# Reshaping a minibinder for an SCP2 domain-containing protein

The target was an SCP2 domain-containing protein from Alphaproteobacteria.

Target sequence: MKFIKNIKKSVNSKTELVNKGKWVTLKFVLGVNEKDFIFTINSGKIVSIEKRKVDTDTGLFKISASLNSWQKHWLHMPPRDFHDLFAMLSKKIVKIEGNILPLMQNLQYFKDIIASIRNDKVND

Starting binder: DLKEEVIRLFKEAIKLIKEIEEDSFFFSGNIEEQLKKLKKQFKKNNKSKKQKKSMKEFLKYFIDFLRENQ

Modelled complex:
């Protein structure tokens, strides 16, 4: 999934977004269908996004959904229930696992980095 | 008061968690203990208005999720 790796470029180019996560230094997992991508974050900057190769390579929490669901979330105008990460949770479109403490402490940052590649074509 | 409202939402979420299947694979680990710890930390620490609003919004969605699993 090449567009998953584009999240790194999108987030790191947005100074305000990086600053919003300035206290965030951790790894988390983004699941897309059966594939897991490990995000390494240092002070709000995404250091790397790597496809998970072994089960012991992990993060503090995992956020997962189908590719189709993520594609709806990344539309410029997401459909109802796909517009907000936690709305997706409440409708069981997204699964969240693990230690959710850092996620709850930095809710807006994580919502914004995941949505960072939302289609901007209309606004350019 | 926004702080008191968030604390009330934590209590509601914890109550609902106790009534749900032990083996929810949506939240590996002990989610009840995680929420209790977060509530304690929230009560002890001075949170900004923005942090309080974000937590309120999340807890409302989380409670909706929990109620749909009843």
């Amino acid at each position: 999934m090449k567009f998953i790796k584009n999240i790194k470029k999108s987030v790191n180019s947005k100074t305000e977004l990086v600053n919003k996560g300035k206290w965030v230094t951790l790894k988390f997992v983004l699941g897309v269908n059966e594939k897991d991508f490990i995000f390494t974050i240092n002070s709000g900057k995404i250091v790397s996004i790597e496809k998970r190769k072994v089960d012991t390579d992990t993060g503090l929490f995992k956020i997962s959904a189908s590719l189709n669901s993520w594609q709806k979330h990344w539309l410029h105008m997401p459909p109802r229930d796909f517009h907000d990460l936690f709305a997706m949770l409440s409708k069981k479109i997204v699964k969240i696992e693990g230690n959710i403490l850092p996620l709850m402490q930095n809710l807006q940052y994580f919502k914004d980095i995941i949505a960072s590649i939302r289609n901007d074509k209309v606004n350019d | 008061d926004l702080k008191e409202e968030v604390i009330r939402l934590f209590k509601e979420a914890i109550k609902l968690i106790k009534e749900i299947e032990e083996d929810s694979f949506f939240f590996s680990g002990n989610i009840e203990e995680q929420l209790k710890k977060l509530k304690k930390q929230f009560k002890k620490n001075n949170k900004s208005k923005k942090q309080k609003k974000s937590m309120k919004e999340f807890l409302k969605y989380f409670i909706d999720f929990l109620r749909e699993n009843q």

All structures and binding effects described here were computed, and none was measured.

## F65K

F65K, in the binder's third helix, was predicted to weaken binding. The phenylalanine had rested against target residues L89, S90 and K92, whereas the lysine variant could not be placed reliably on the target. A positive charge was probably a poor match for a spot flanked by a leucine and another lysine. The starting design remained the running best.

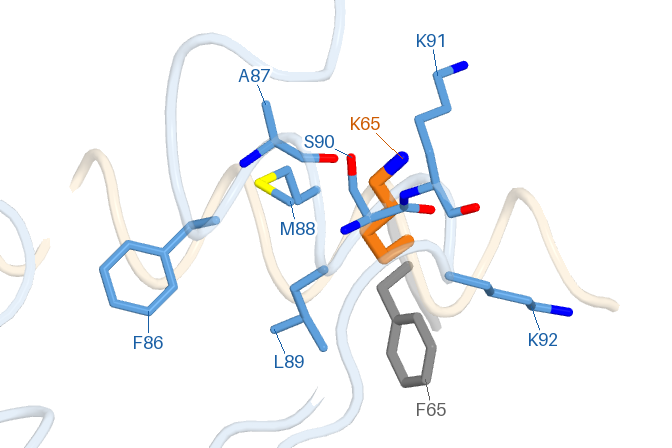
F65K near target L89, S90 and K92, with the old side chain in gray, the new one in orange and target residues in blue. Each close-up shows one of several predicted models, with close polar atoms joined by dashes; the description keeps to bonds found in a majority of the models.

## F25I/D64E

F25I/D64E was predicted to improve binding greatly and became the running best. In the loop after the first helix, F25 had leaned on target K95, while I25 made no lasting contact. In the third helix, D64 had only grazed target S90, but the longer E64 packed and hydrogen bonded with it.

The binder also formed new hydrogen bonds from F26 to target G98, and from S28 and Q34 to target N99, although Q34 lost its bond to target I100. Glutamate's extra reach and a resettled loop could both have helped.

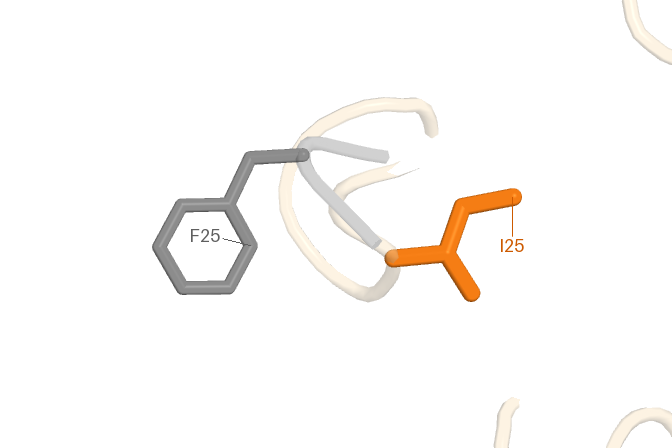
F25I, with no target residue near enough to be drawn.

## L2I/M55I/E57Q

L2I/M55I/E57Q strongly underperformed the running best in silico. Position 2, in the first helix, stayed off the interface. In the third helix, M55 had touched target L107, whereas I55 met target M104 and Q105. E57 had formed a salt bridge with target K111 while sitting near the like-charged target D84; neutral Q57 had neither interaction and lay against target L107.

The binder shifted, and its loop lost backbone hydrogen bonds to target G98 while gaining one to target I96. Either the missing salt bridge or the shift may have been costly. The mutations were dropped.

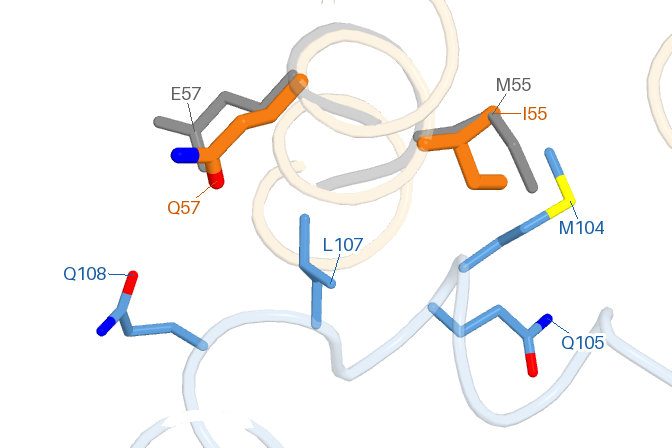
M55I and E57Q with target M104, Q105, L107 and Q108.

## F26Y/Q34N/L38F

F26Y/Q34N/L38F was predicted to impair binding severely and was discarded. In the loop, F26 had packed against target K95 and E97 and bonded to the backbone of G98, but Y26 held no stable contact. Binder S28 lost its grip on target G98 too.

In the second helix, Q34 had reached target N99 and L101, and the shorter asparagine reached neither. F38 added target L101 to the M104 and Q105 contacts of L38. That extra packing apparently could not make up for the losses at the loop and position 34.

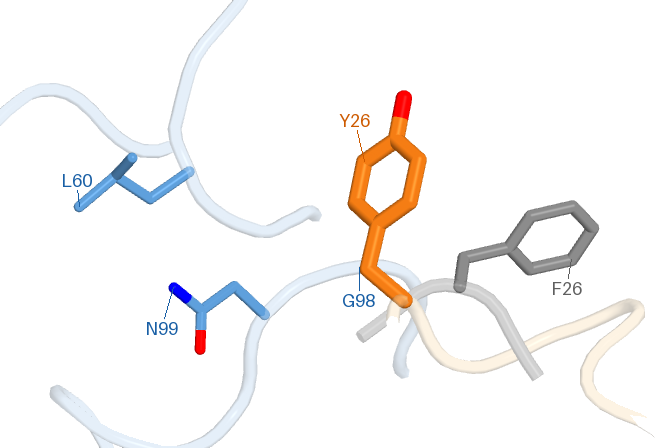
F26Y with target L60, G98 and N99.

## L38I

L38I, in the second helix, was predicted to weaken binding. Leucine had covered target M104 and Q105, while isoleucine covered L101 and M104. Binder Q34, M55 and N69 picked up contacts, but S28 lost hydrogen bonds to target G98 and N99. Since both side chains are hydrophobic and equal in size, the cost may have come from how the branched isoleucine seated this particular pose. L38 stayed.

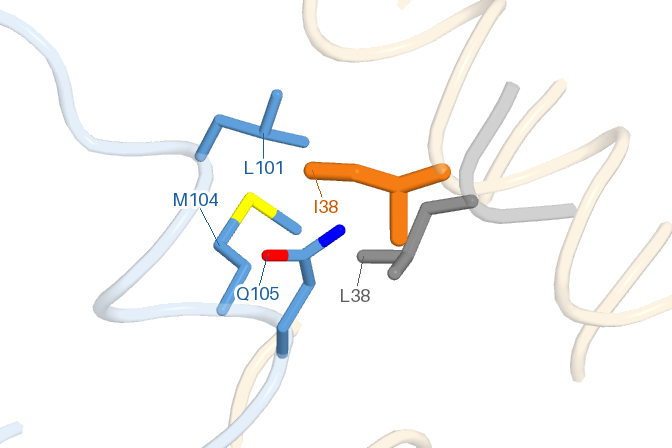
L38I beside target L101, M104 and Q105.

## K37V/Y61K/F62N

K37V/Y61K/F62N underperformed by a wide margin in silico and was set aside. No dependable binding mode emerged. K37, in the second helix, had only brushed target L101, but the aromatics in the third helix had done more. Y61 had hydrogen bonded to target H83 and lain across D84, F86, A87 and S90, and F62 had packed against target I100. Replacing those rings with charged and polar groups probably removed much of the nonpolar contact surface.

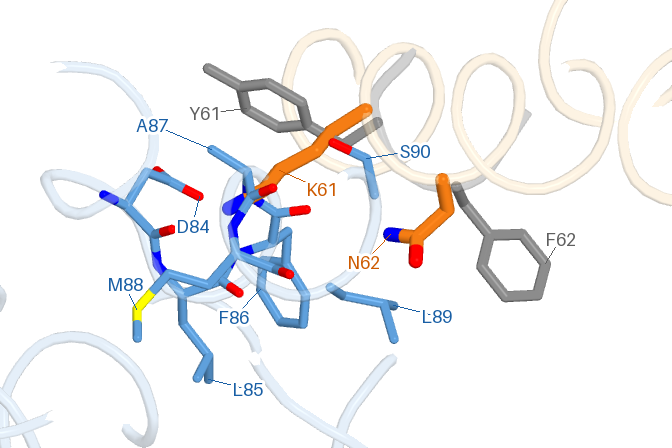
Y61K and F62N near the target stretch from D84 to S90.

## F26G

F26G, in the loop, was predicted to impair binding sharply, so the running best kept its phenylalanine. Glycine just skimmed target E97, giving up the packing on K95 and the backbone bond to G98. Binder S28 also lost a bond to target G98, and binder Y61 lost target H83 and D84. In this pose, the ring seemed to steady both the loop and contacts farther away.

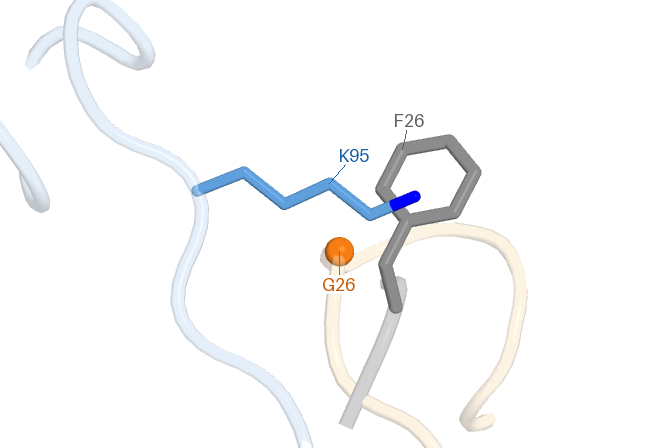
F26G next to target K95.

## I31T/Y61G/F62L

I31T/Y61G/F62L was predicted to weaken binding greatly and was not kept. The variant had no trustworthy placement on the target. I31 in the second helix and F62 in the third had both pressed on target I100, while Y61 had covered the area around target F86. Threonine added polarity, leucine reduced bulk and glycine removed a side chain while probably loosening the helix. Any of these could have contributed.

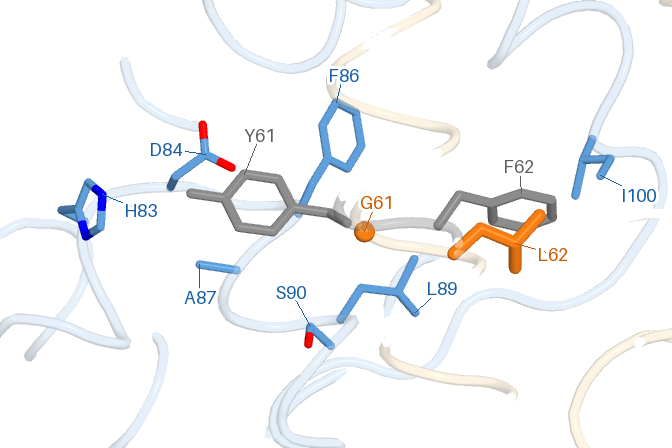
Y61G and F62L with target residues including H83, F86, L89 and I100.

## Q34Y/S54F/E68N

Q34Y/S54F/E68N fell far below the running best in silico and was rejected. Its position on the target was left uncertain. Q34 had bonded to target N99 and packed on L101. In the third helix, S54 had lightly touched target L107 and Q108, and E68 had lightly touched target S90 and K92. Large rings at 34 and 54 may have crowded places that suited slimmer polar residues.

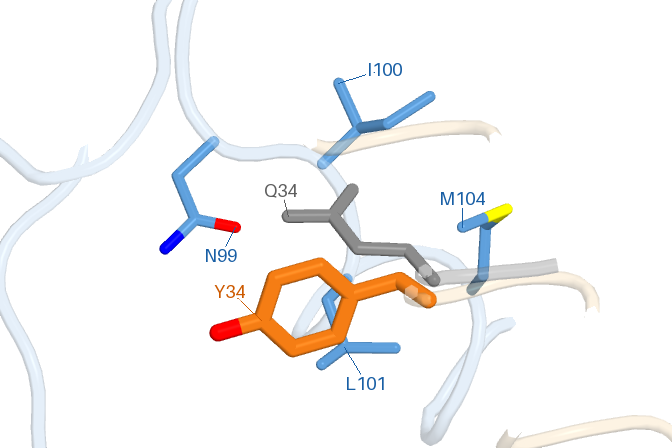
Q34Y with target N99, I100, L101 and M104.

## F27L/K50R/F65V

F27L/K50R/F65V was predicted to strengthen binding and became the running best. In the loop, F27 had packed on target I96 and I100, whereas L27 only brushed K95 and I96. In the third helix, K50 had lacked a regular partner, but R50 lay against target W23 and hydrogen bonded to N106, roles that suit arginine's flat, polar tip. V65 touched target F86, L89 and S90, where F65 had by then touched only L89. Unlike the earlier lysine, valine kept this position nonpolar.

The binder moved as well. Its loop gave up bonds to target G98, Q34 bonded to the backbone of target G98 and I100, and F10 reached target M104. The gain could not be assigned to a single mutation.

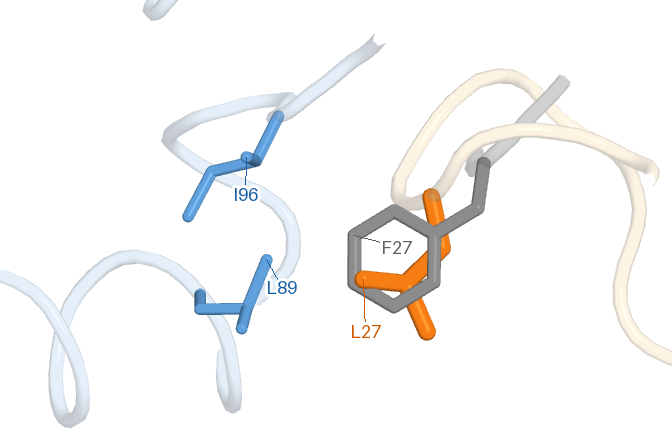
F27L beside target L89 and I96.

## L38I on the updated binder

L38I, tried on the new running best, was predicted to improve binding and was carried forward. Leucine now touched only target L101, and isoleucine added M104 with no evident losses elsewhere. The same mutation had earlier come with broken loop hydrogen bonds, so its value seemed to depend on the pose around it.

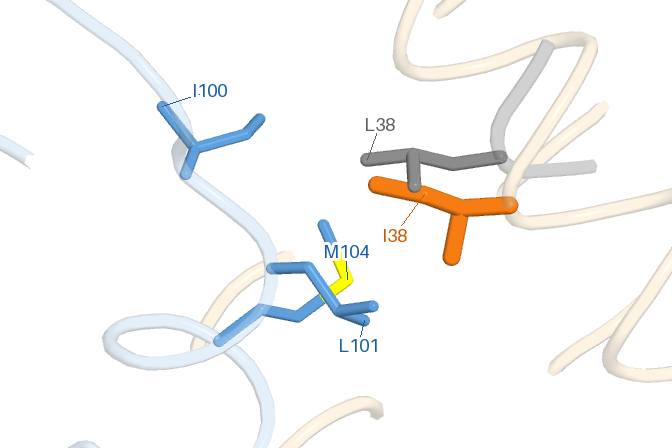
L38I with target I100, L101 and M104.

## I20V/S24K

I20V/S24K, both in the loop, left predicted binding essentially unchanged and was not adopted. Neither isoleucine nor valine at 20 engaged the target. Position 24 hydrogen bonded to target K92 through its backbone, which serine and lysine did equally, probably explaining the indifference to side chain.

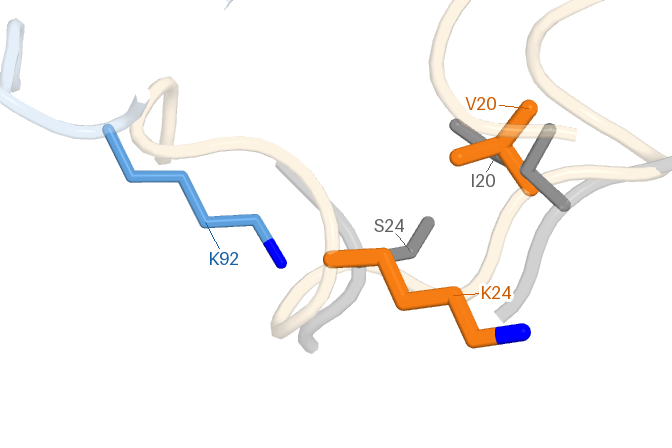
S24K and I20V, shown with target K92.

## Q51A

Q51A, in the third helix, performed about as well as the running best in silico. Glutamine and alanine both merely grazed target Q105, suggesting that the amide contributed little. The running best kept Q51.

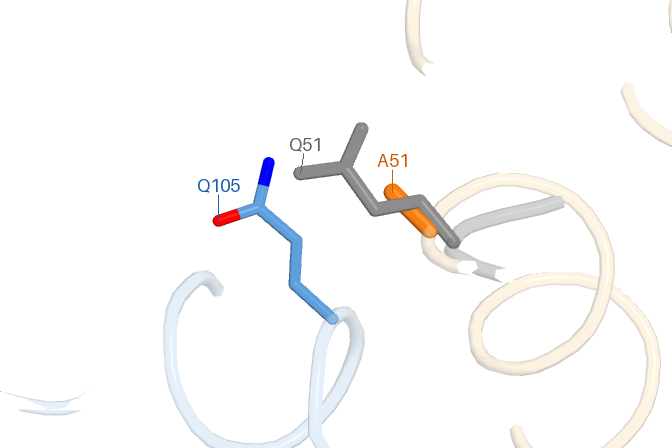
Q51A near target Q105.

## Q34I/I38D

Q34I/I38D, both in the second helix, was predicted to impair binding heavily and was dropped. No convincing complex resulted. Q34 had packed on target I100 and hydrogen bonded to the backbone of G98 and I100, bonds that an isoleucine side chain cannot make. I38 had covered target L101 and M104, a greasy surface where aspartate's charge would be hard to bury. Each change was a plausible liability.

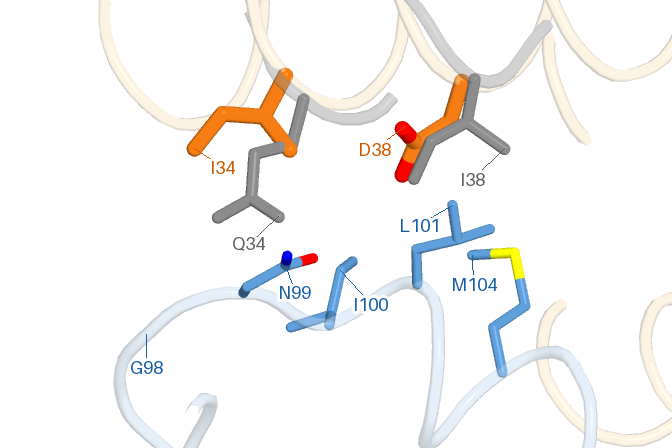
Q34I and I38D with target G98, I100, L101 and M104.

## L27V/R50I/F58Y

L27V/R50I/F58Y had little net effect on predicted binding, and the running best stood. Loop position 27 traded target I96 for L89. I50 lost the arginine's contacts with target W23, Q105 and N106. In the third helix, Y58 occupied the same site as F58, among target F86, I100, L103, M104 and L107. That site appeared to accept either ring, and the arginine's contacts were either dispensable or offset by the other mutations.

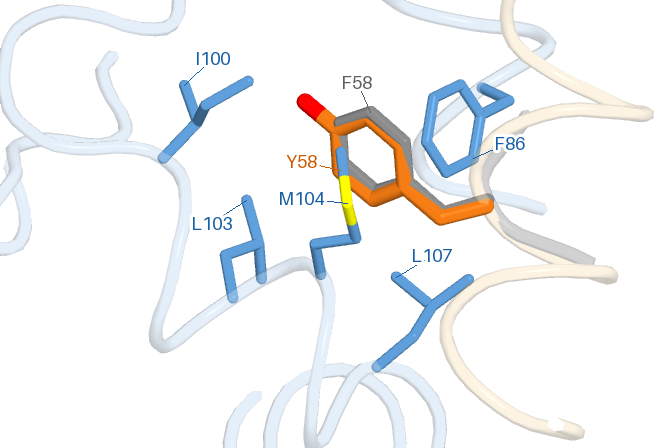
F58Y among target F86, I100, L103, M104 and L107.

## Q34V/E57A

Q34V/E57A was predicted to weaken binding substantially and was not retained. The variant lacked a reliable docking position. E57 by now only skimmed target L107, whereas Q34 bonded to the backbone of target G98 and I100. Valine has neither glutamine's length nor its amide, making it the likelier cause, though it was never tested alone.

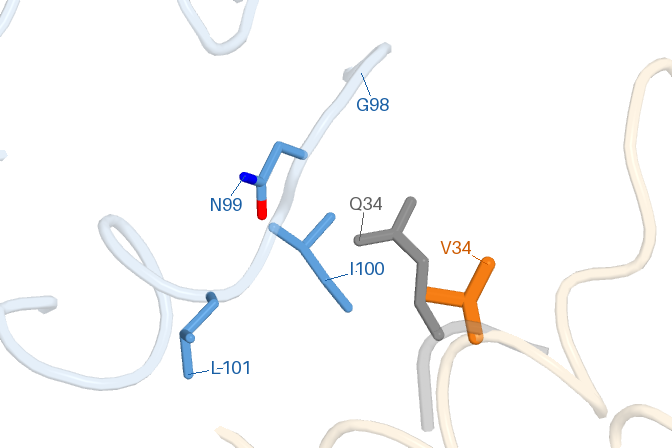
Q34V with target G98, N99, I100 and L101.

## F26G/S28G/Q51A

F26G/S28G/Q51A outperformed the running best in silico and replaced it. G26 gave up the ring's packing on target K92, V94 and K95 but kept its backbone bond to I96. G28 preserved the serine's backbone bonds to target I96 and G98, and A51 still just grazed target Q105. Binder L27 gained target L89, and binder F62 gained target F86 and L89.

Q51A alone had been neutral, which pointed toward the glycines. They may have let the loop settle closer while staying paired with the target's backbone. The earlier F26G had lost its backbone bond, in a different pose and with serine still at 28.

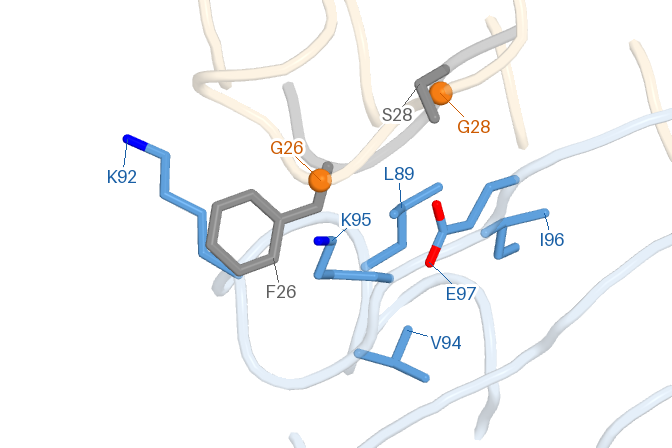
F26G and S28G along target L89, K92 and V94 to E97.

## I25T

I25T, in the loop, was predicted to impair binding, so isoleucine stayed. I25 had only brushed target L89 and K92, and T25 still brushed L89, so the direct contacts explained little. Elsewhere, binder L27 gained target I96, but G28 lost its bond to target G98, Q34 its packing on target I100, and F62 its packing on target F86. The effect was probably indirect, through the loop's shape.

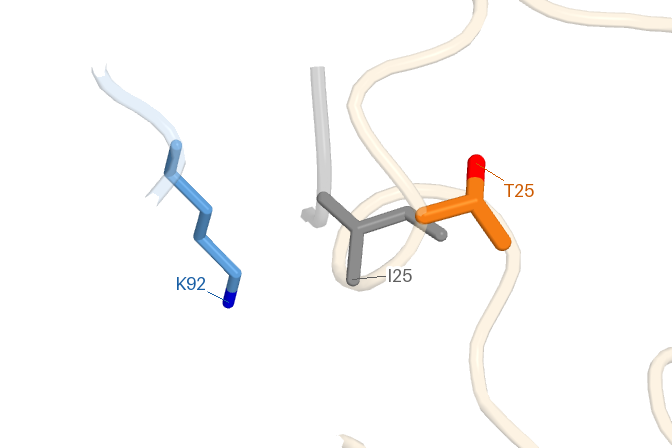
I25T near target K92.

## The overall best design

The best design carried F25I/F26G/F27L/S28G/L38I/K50R/Q51A/D64E/F65V. It was predicted to bind far more strongly than the starting design, with a confidently modelled interface.

Final binder: DLKEEVIRLFKEAIKLIKEIEEDSIGLGGNIEEQLKKIKKQFKKNNKSKRAKKSMKEFLKYFIEVLRENQ

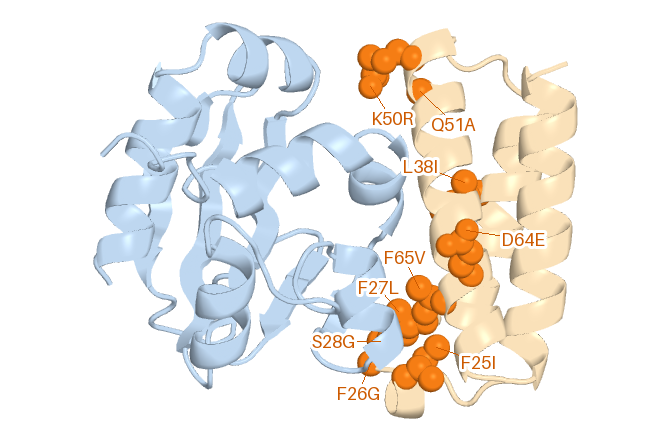
The final complex, with the target in pale blue, the binder in pale orange and side chains that differ from the start as orange spheres.

## What this target wants from a binder

The predictions favored nonpolar coverage of target F86, L89, I100, L101, L103, M104 and L107. An aromatic at binder position 58 sat at the center, with Y61, F62 and V65 toward target F86 and L89, and F10, I31, L35, I38, M55 and L59 toward target I100, L101 and M104.

They also favored hydrogen bonds to the target's backbone. Binder positions 26 and 28 paired with target I96 and G98, and glycines suited them in the final pose. Q34 reached target G98 and I100, and every design that replaced it fared much worse, though always alongside other mutations. A small S54 bonded to the backbone from target M104 to L107, while binder E68 and N69 met target S90. Positions 20, 24, 50 and 51 appeared more forgiving.

The predictions argued against charge at 38 or 65, removing the rings at 61 and 62, a bulky residue at 54 and threonine at 25, although only F65K and I25T among these were tested alone. The preferred residues at 26 and 38 changed with their surroundings, so both are worth revisiting whenever the pose moves.